User: What surface does this minibinder cover on its target, mannan-binding lectin from Gadoidei (possibly a single domain of it)?

Target sequence: MNKNSISTNEEMLHGEFLKSLNGNYRAVFQIDSNLVIYGTTALWHTDTAQTTGVRLVLQDDGNLVMVTHKKSIVWNTETKDKQVSQRMRLTLTDAGYLEITRDGEKIWTSENSKGTKP

Starting binder sequence: MREERIEELKREYTRRLAEEFGISEERAEVIVDAVADQAERGNEIALRREPDGSASVLLRADGEEIRFQPYPDPEEARRRVRLYQELMRLLREA

Predicted starting complex, target first:
Amino acid sequence: MNKNSISTNEEMLHGEFLKSLNGNYRAVFQIDSNLVIYGTTALWHTDTAQTTGVRLVLQDDGNLVMVTHKKSIVWNTETKDKQVSQRMRLTLTDAGYLEITRDGEKIWTSENSKGTKP
Amino acid sequence: MREERIEELKREYTRRLAEEFGISEERAEVIVDAVADQAERGNEIALRREPDGSASVLLRADGEEIRFQPYPDPEEARRRVRLYQELMRLLREA
Repeated sequence: MNKNSISTNEEMLHGEFLKSLNGNYRAVFQIDSNLVIYGTTALWHTDTAQTTGVRLVLQDDGNLVMVTHKKSIVWNTETKDKQVSQRMRLTLTDAGYLEITRDGEKIWTSENSKGTKP
Repeated sequence: MREERIEELKREYTRRLAEEFGISEERAEVIVDAVADQAERGNEIALRREPDGSASVLLRADGEEIRFQPYPDPEEARRRVRLYQELMRLLREA
């Protein structure tokens, strides 16, 4: 069924999406490799449509990364920490933004970040 | 055989996508692989005209419609959807 989040070391592949619990928003990892949050229109995106990114991974080091088949990073949140956590969560909220929590504490939000293309 | 036909189709459509839309073959290959994966999952790709005159490529999966990619030029969206749908049909028939 539709989910609003992924957890530690889980991935999103092309065409997969998160859906907010209120049903108003979707975060889509598109076949053009862009990651886009939609309400009625596009609200936010990673601007990775020109890349060859193939998977989005929420790593246990706290970083959300988009990588190629060659394991190159094309985009990430720069939220890596030295301590690993088995309680990472990426959530699409009912306010229409993505949020990363580590052990229940918010460490990143799309509300004030576009992430980084290295 | 079926595997050879699938690979031939992917190569053909990678070249067509790259040439028709002016993107690298590496980029086109990623898209073609993603489209083929949607065909394997039993999903559909469709076109939707938007209220502002643009068009979007949609994925239909599990009773949901997901906007994949908006295009300001609806003719470009039509060309992409036609190409993706043709590939998906051929892959399913292979």

Expert: It covers a patch of strands and adjoining loops. The binder's second helix lies against the target loops around His14, Ile31 and Thr52, while its third strand runs past the target's Phe17, Val28, Gln30 and Tyr38. All the structures and binding outcomes here are computed by a model, and none is measured.

User: What happens with Glu64→Ser in the binder?

Expert: Glu64, on the third strand, forms salt bridges with the target's Lys19 and Arg26. The substitution is predicted to be harmful. The variant has no reliably modelled placement on the target, but a short, neutral serine presumably cannot replace the charge pairing.

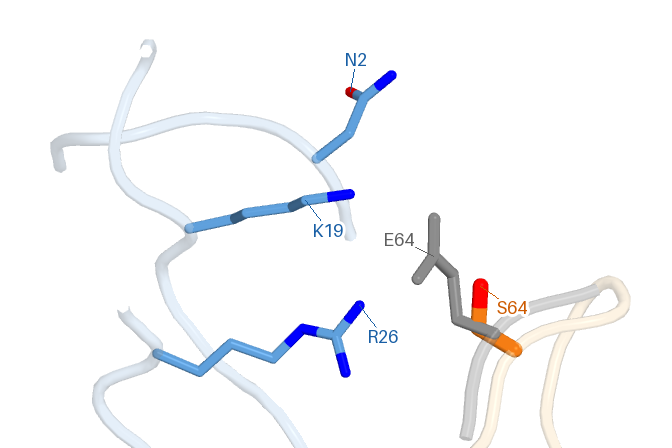
Glu64→Ser near the target's Lys19 and Arg26, with the old side chain in gray, the new one in orange and target residues in blue. Only one of the repeated predictions is pictured each time, with dashes for its possible hydrogen bonds; the text goes by what most predictions agree on, which may be fewer bonds.

User: And Glu64→Gln?

Expert: This changes the same partner of the target's Lys19 and Arg26, and it is expected to reduce affinity. Its binding geometry is uncertain too. Glutamine keeps nearly the size and shape of glutamate, which suggests that the negative charge is what matters. The parent sequence keeps Glu64.

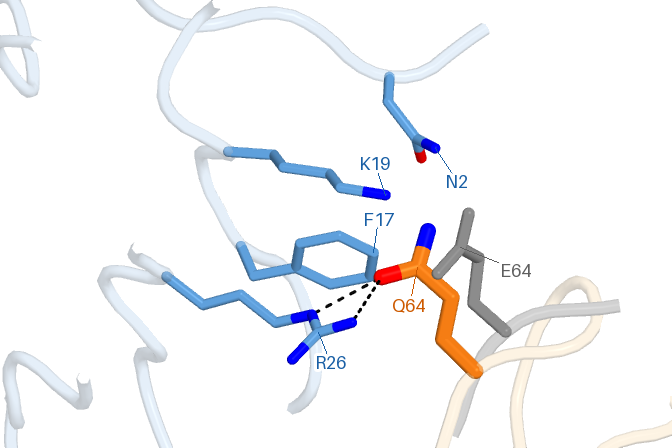
Glu64→Gln with the target's Phe17, Lys19 and Arg26.

User: What about Ala34→Arg?

Expert: Ala34, on the binder's second helix, rests against the target's His14 and Ile31. The calculation strongly disfavors arginine and gives no dependable arrangement of the complex. A long, charged side chain probably has too little room where a methyl group fits.

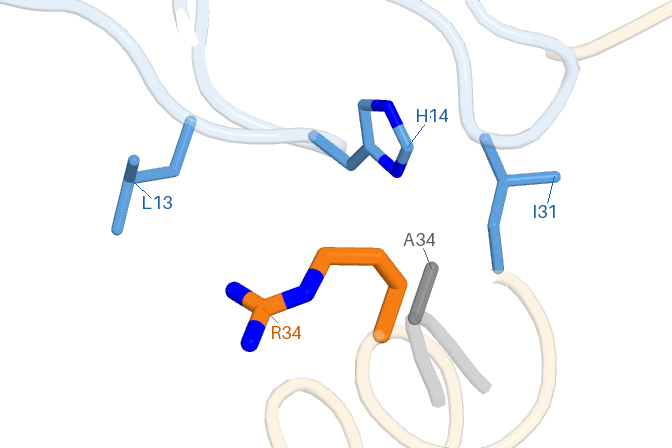
Ala34→Arg beside the target's Leu13, His14 and Ile31.

User: How does Val30→Ala fare?

Expert: Val30 sits a turn earlier on that helix, against the target's Thr52 and Val54. Alanine is predicted to be harmful, so valine stays. The new contacts cannot be read with confidence, though trimming the side chain likely leaves a nonpolar patch poorly covered.

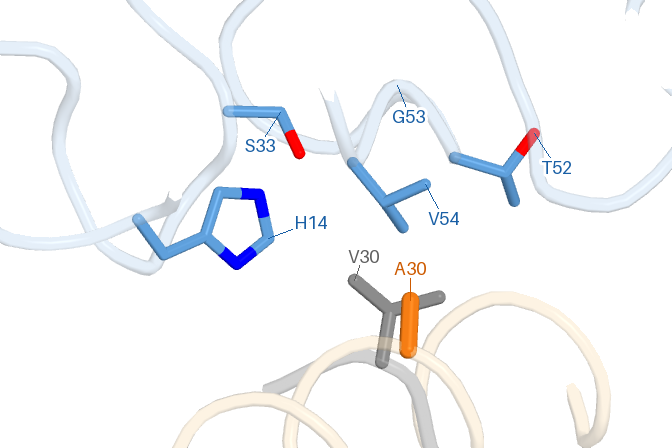
Val30→Ala with the target's His14, Thr52 and Val54.

User: What does Tyr84→Val do?

Expert: Tyr84, on the binder's third helix, only grazes the target's Ile31. Valine is expected to reduce affinity sharply, and the docking becomes uncertain. So light a contact does not explain the result. The ring may support the binder's own fold, and valine is also less comfortable in a helix.

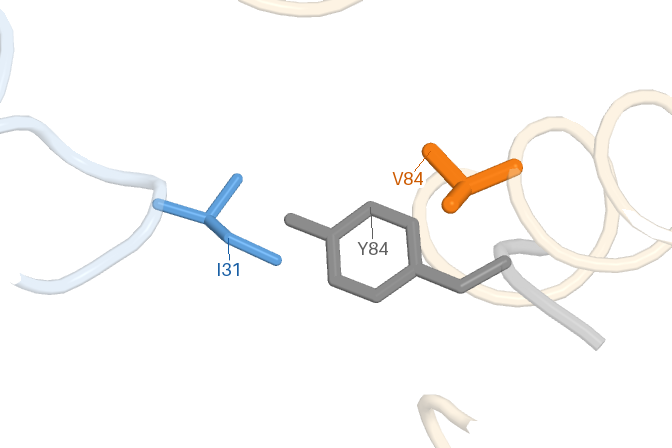
Tyr84→Val near the target's Ile31.

User: And Phe68→Tyr?

Expert: Phe68, on the third strand, lies against the target's Gly15 and Ile31, and its backbone hydrogen-bonds to the target's Gln30. Tyrosine is disfavored by the calculation. There is no trustworthy model of its contacts, but the added hydroxyl may crowd a site that the ring already fills.

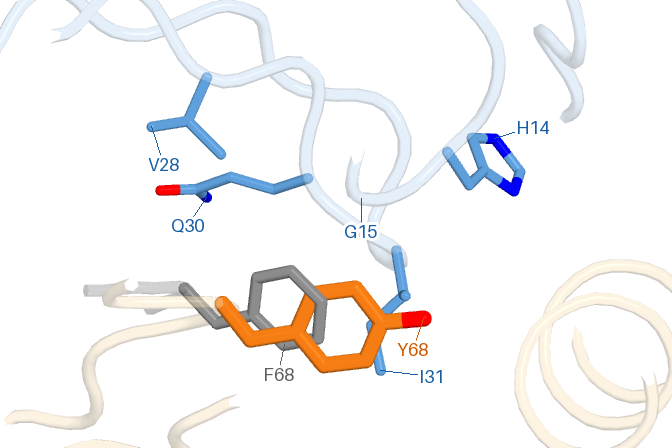
Phe68→Tyr among the target's Gly15, Val28, Gln30 and Ile31.

User: What about Tyr84→Met?

Expert: This again replaces the ring that brushes the target's Ile31. It is predicted to be harmful, though less so than valine, and its placement is likewise unresolved. A longer, helix-friendly side chain perhaps makes up for part of the missing ring. The parent sequence is still the starting one.

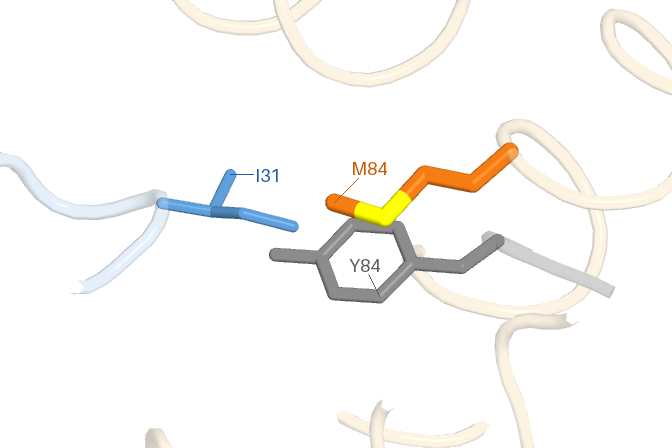
Tyr84→Met near the target's Ile31.

User: What happens with Phe68→Gln?

Expert: The residue replaced is the phenylalanine touching the target's Gly15 and Ile31, with its backbone bonded to Gln30. Glutamine is expected to enhance affinity greatly, and this variant becomes the parent sequence.

Gln68 keeps the backbone bond, nestles against the target's Gln30 and Ile31, and adds a hydrogen bond to the backbone of that Ile31. Elsewhere, the binder's Arg41 gains a hydrogen bond to the backbone of the target's His14. The likely lesson is that a slim, flexible amide can satisfy a target backbone group that neither aromatic ring is shaped to pair with.

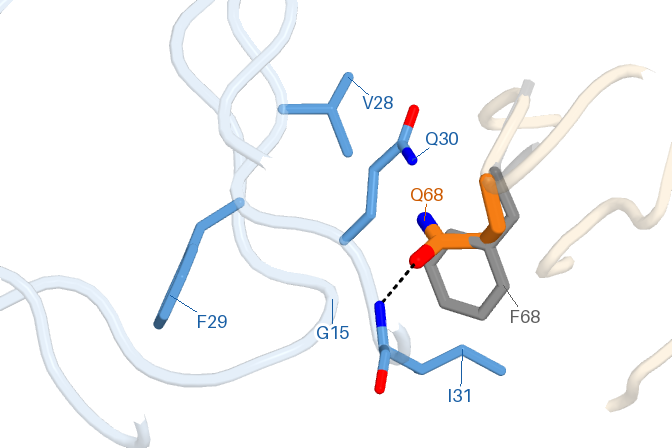
Phe68→Gln with the target's Gly15, Phe29, Gln30 and Ile31.

User: And Tyr13→Phe?

Expert: Tyr13, on the binder's first helix, has no lasting contact with the target. The substitution is predicted to be harmless but brings no clear gain, so it is not kept. Phe13 also stays off the interface, which probably explains the indifference. The binder's Arg27 picks up a hydrogen bond to the backbone of the target's Ala49, with no evident benefit.

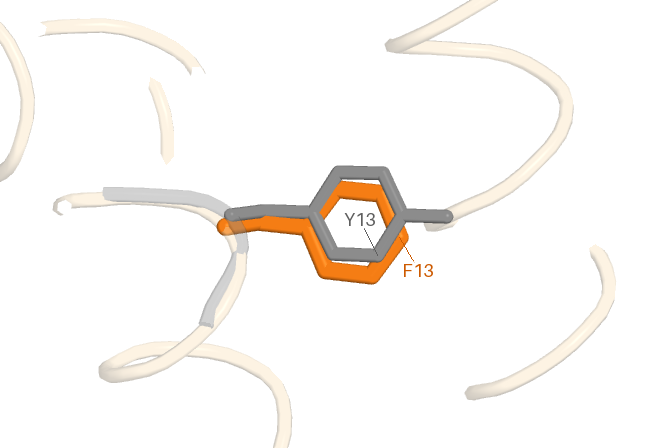
Tyr13→Phe, with no target residue close enough to be drawn.

User: What does Arg27→Pro do?

Expert: Arg27, early in the second helix, hydrogen-bonds to the backbone of the target's Asp32 and Thr51 and leans on Asp32 and Gln50. The calculation strongly favors proline, which joins Gln68 in the parent sequence.

Pro27 fits against the target's Gln50, Thr51 and Thr52. Other binder residues gain contacts as well: Ile23 touches the target's Gln50, Arg80 hydrogen-bonds to it, and the binder's Ile31 meets the target's Asp32. Proline is often tolerated near the start of a helix, and its compact, rigid ring plausibly lets the surfaces settle together, outweighing arginine's lost hydrogen bonds.

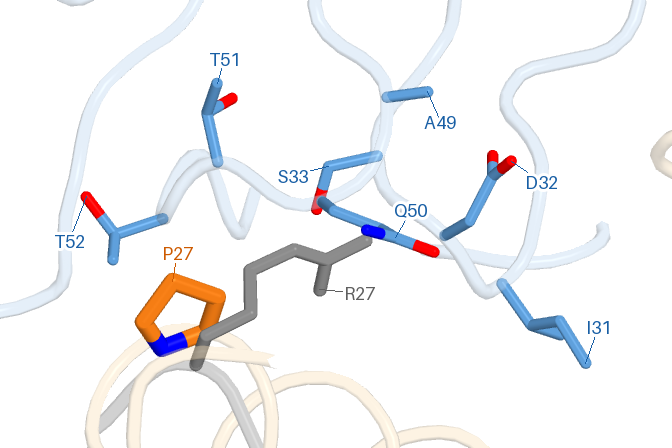
Arg27→Pro with the target's Asp32, Gln50, Thr51 and Thr52.

User: How about Val30→Ser?

Expert: Val30 covers the target's Thr52 and Val54. Serine is predicted to be very harmful and is not adopted. It only skims the target's His14, Ser33 and the stretch from Thr51 to Val54, while the binder's Pro27 loses contact with Thr51. As with alanine, nonpolar bulk seems to be missing, and a partly buried hydroxyl may add to the cost.

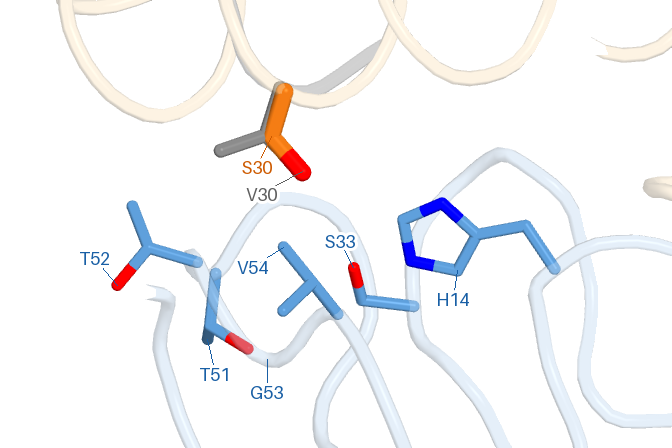
Val30→Ser with the target's His14, Ser33 and Thr51 through Val54.

User: And Arg67→Ile?

Expert: Arg67, on the third strand, lies against the target's Tyr38 and hydrogen-bonds to the backbone of its Thr40. Isoleucine is expected to leave affinity about the same, and the parent sequence keeps arginine. Ile67 retains the Tyr38 contact without the hydrogen bond. That bond may be dispensable, or isoleucine's preference for strands may offset its loss.

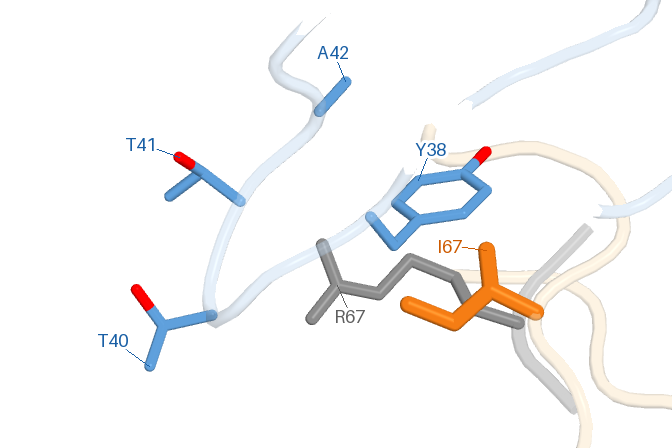
Arg67→Ile beside the target's Tyr38 and Thr40.

User: What about Met1→Gly?

Expert: The binder's Met1 is in a terminal loop with no persistent target contact. The calculation neither favors nor disfavors glycine, and it is not carried forward. Gly1 makes no stable contact either, so this end probably contributes little.

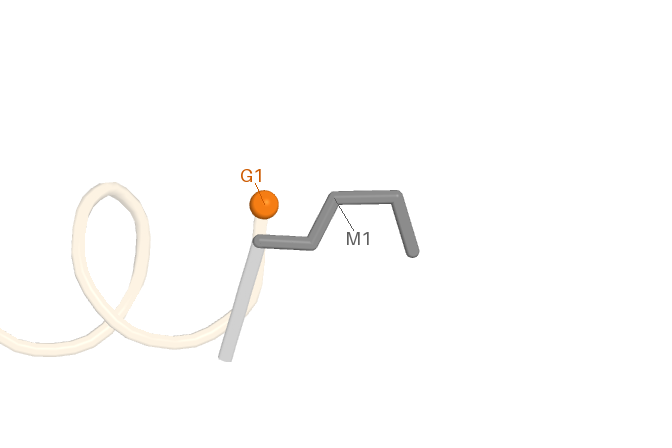
Met1→Gly, with no target residue near enough to show.

User: What happens with Arg67→Tyr?

Expert: This replaces the arginine that reaches the target's Tyr38 and Thr40. Tyrosine is predicted to be harmful, so Arg67 remains.

Tyr67 contacts the target's Val28 and Gln30 instead, and the binder's Glu65 gains a backbone hydrogen bond to the target's Arg26. However, the binder's Leu59, Glu64 and Gln68 lose their packing against the target's Gly15, Phe17 and Gln30, respectively. Since isoleucine is tolerated, the likely problem is a bulky ring that leaves Tyr38 and shifts the strand.

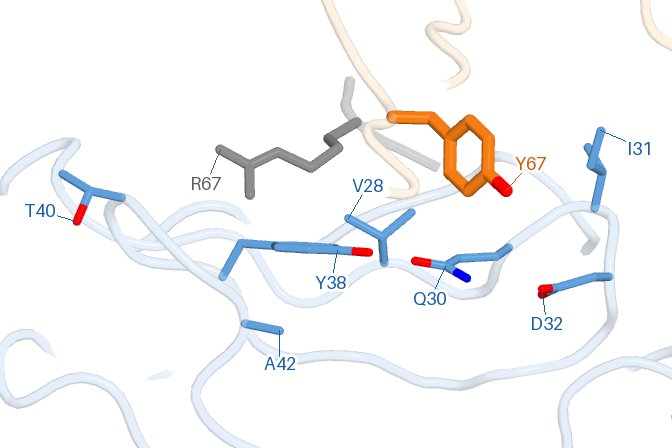
Arg67→Tyr among the target's Val28, Gln30, Tyr38 and Thr40.

User: And Pro70→Val?

Expert: Pro70, further along the third strand, makes only glancing contact with the target's Tyr38. Valine is expected to enhance affinity, and it enters the parent sequence.

Val70 sits firmly against Tyr38. The binder's Arg67 gains a hydrogen bond to the backbone of the target's Gly39, and its Gln69 now packs against the target's Asp32. In exchange, the binder's Arg41 and Arg80 lose their hydrogen bonds to the target's His14 and Gln50, and Gln68 no longer packs against the target's Gln30. Valine suits a strand better than proline and offers the aromatic ring a branched nonpolar surface, which probably outweighs those losses.

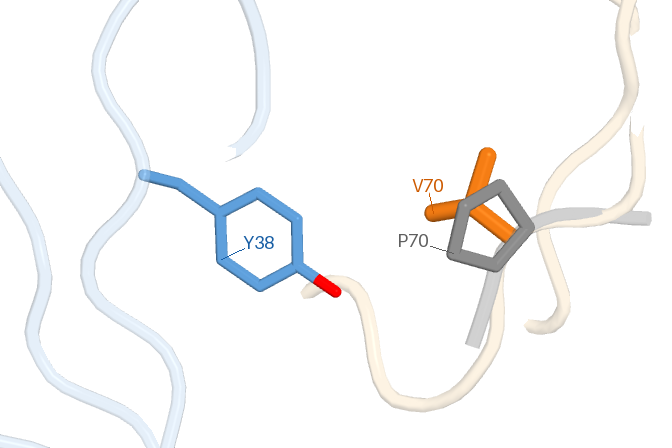
Pro70→Val beside the target's Tyr38.

User: How does Val30→Asn fare?

Expert: Val30 still rests on the target's Thr52 and Val54. Asparagine is strongly disfavored by the calculation, and valine is retained. No reliable bound arrangement emerges. Asparagine is close to valine in size, so this result, together with alanine and serine, suggests that the site needs both bulk and nonpolar character.

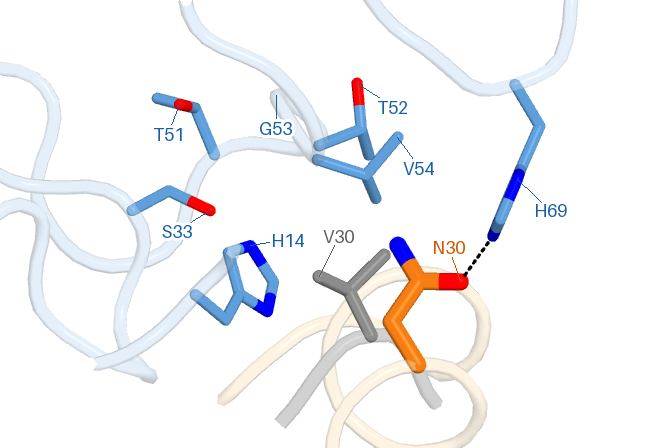
Val30→Asn with the target's His14, Ser33, Thr52 and Val54.

User: Which design comes out best overall?

Expert: It is the one carrying Phe68→Gln, Arg27→Pro and Pro70→Val. Its interface is modelled with confidence, and it is predicted to bind far better than the starting design.

Final binder sequence: MREERIEELKREYTRRLAEEFGISEEPAEVIVDAVADQAERGNEIALRREPDGSASVLLRADGEEIRQQVYPDPEEARRRVRLYQELMRLLREA

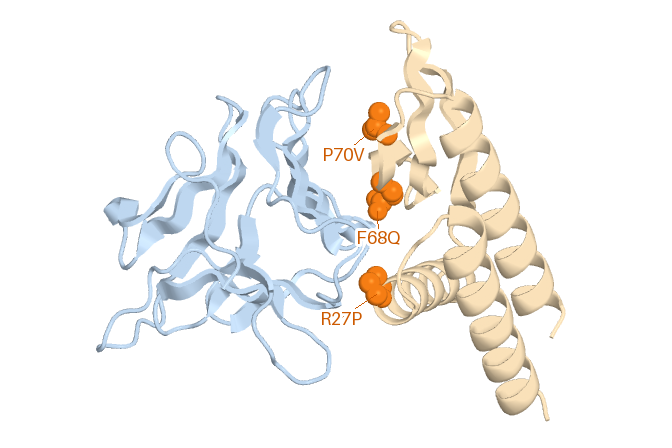
The whole final complex, with the target in pale blue, the binder in pale orange and the side chains that differ from the start as orange spheres.

User: What does this target want from a binder?

Expert: On the binder's second helix, the predictions favor a compact, close-fitting face: proline at 27 against the target's Gln50 to Thr52, nonpolar valine at 30 over Thr52 and Val54, and a small residue like alanine at 34 beside His14 and Ile31.

On the third strand, they favor a negative charge at 64 for the target's Lys19 and Arg26, glutamine at 68 to hydrogen-bond with the backbone of its Ile31, and valine at 70 against its Tyr38. Position 67 accepts arginine or isoleucine, both of which also touch Tyr38. Tyrosine is preferred at 84, which lies against the target's Ile31 in the final model. The binder's Gln38, Arg41, Leu59 and Ile66 also contact the target, but no variant tests them.

The predictions argue against smaller or polar residues at 30, arginine at 34, losing the charge at 64, the aromatic rings tried at 67 and 68, and valine or methionine at 84. The substitutions at 1 and 13, away from the interface, make little computed difference.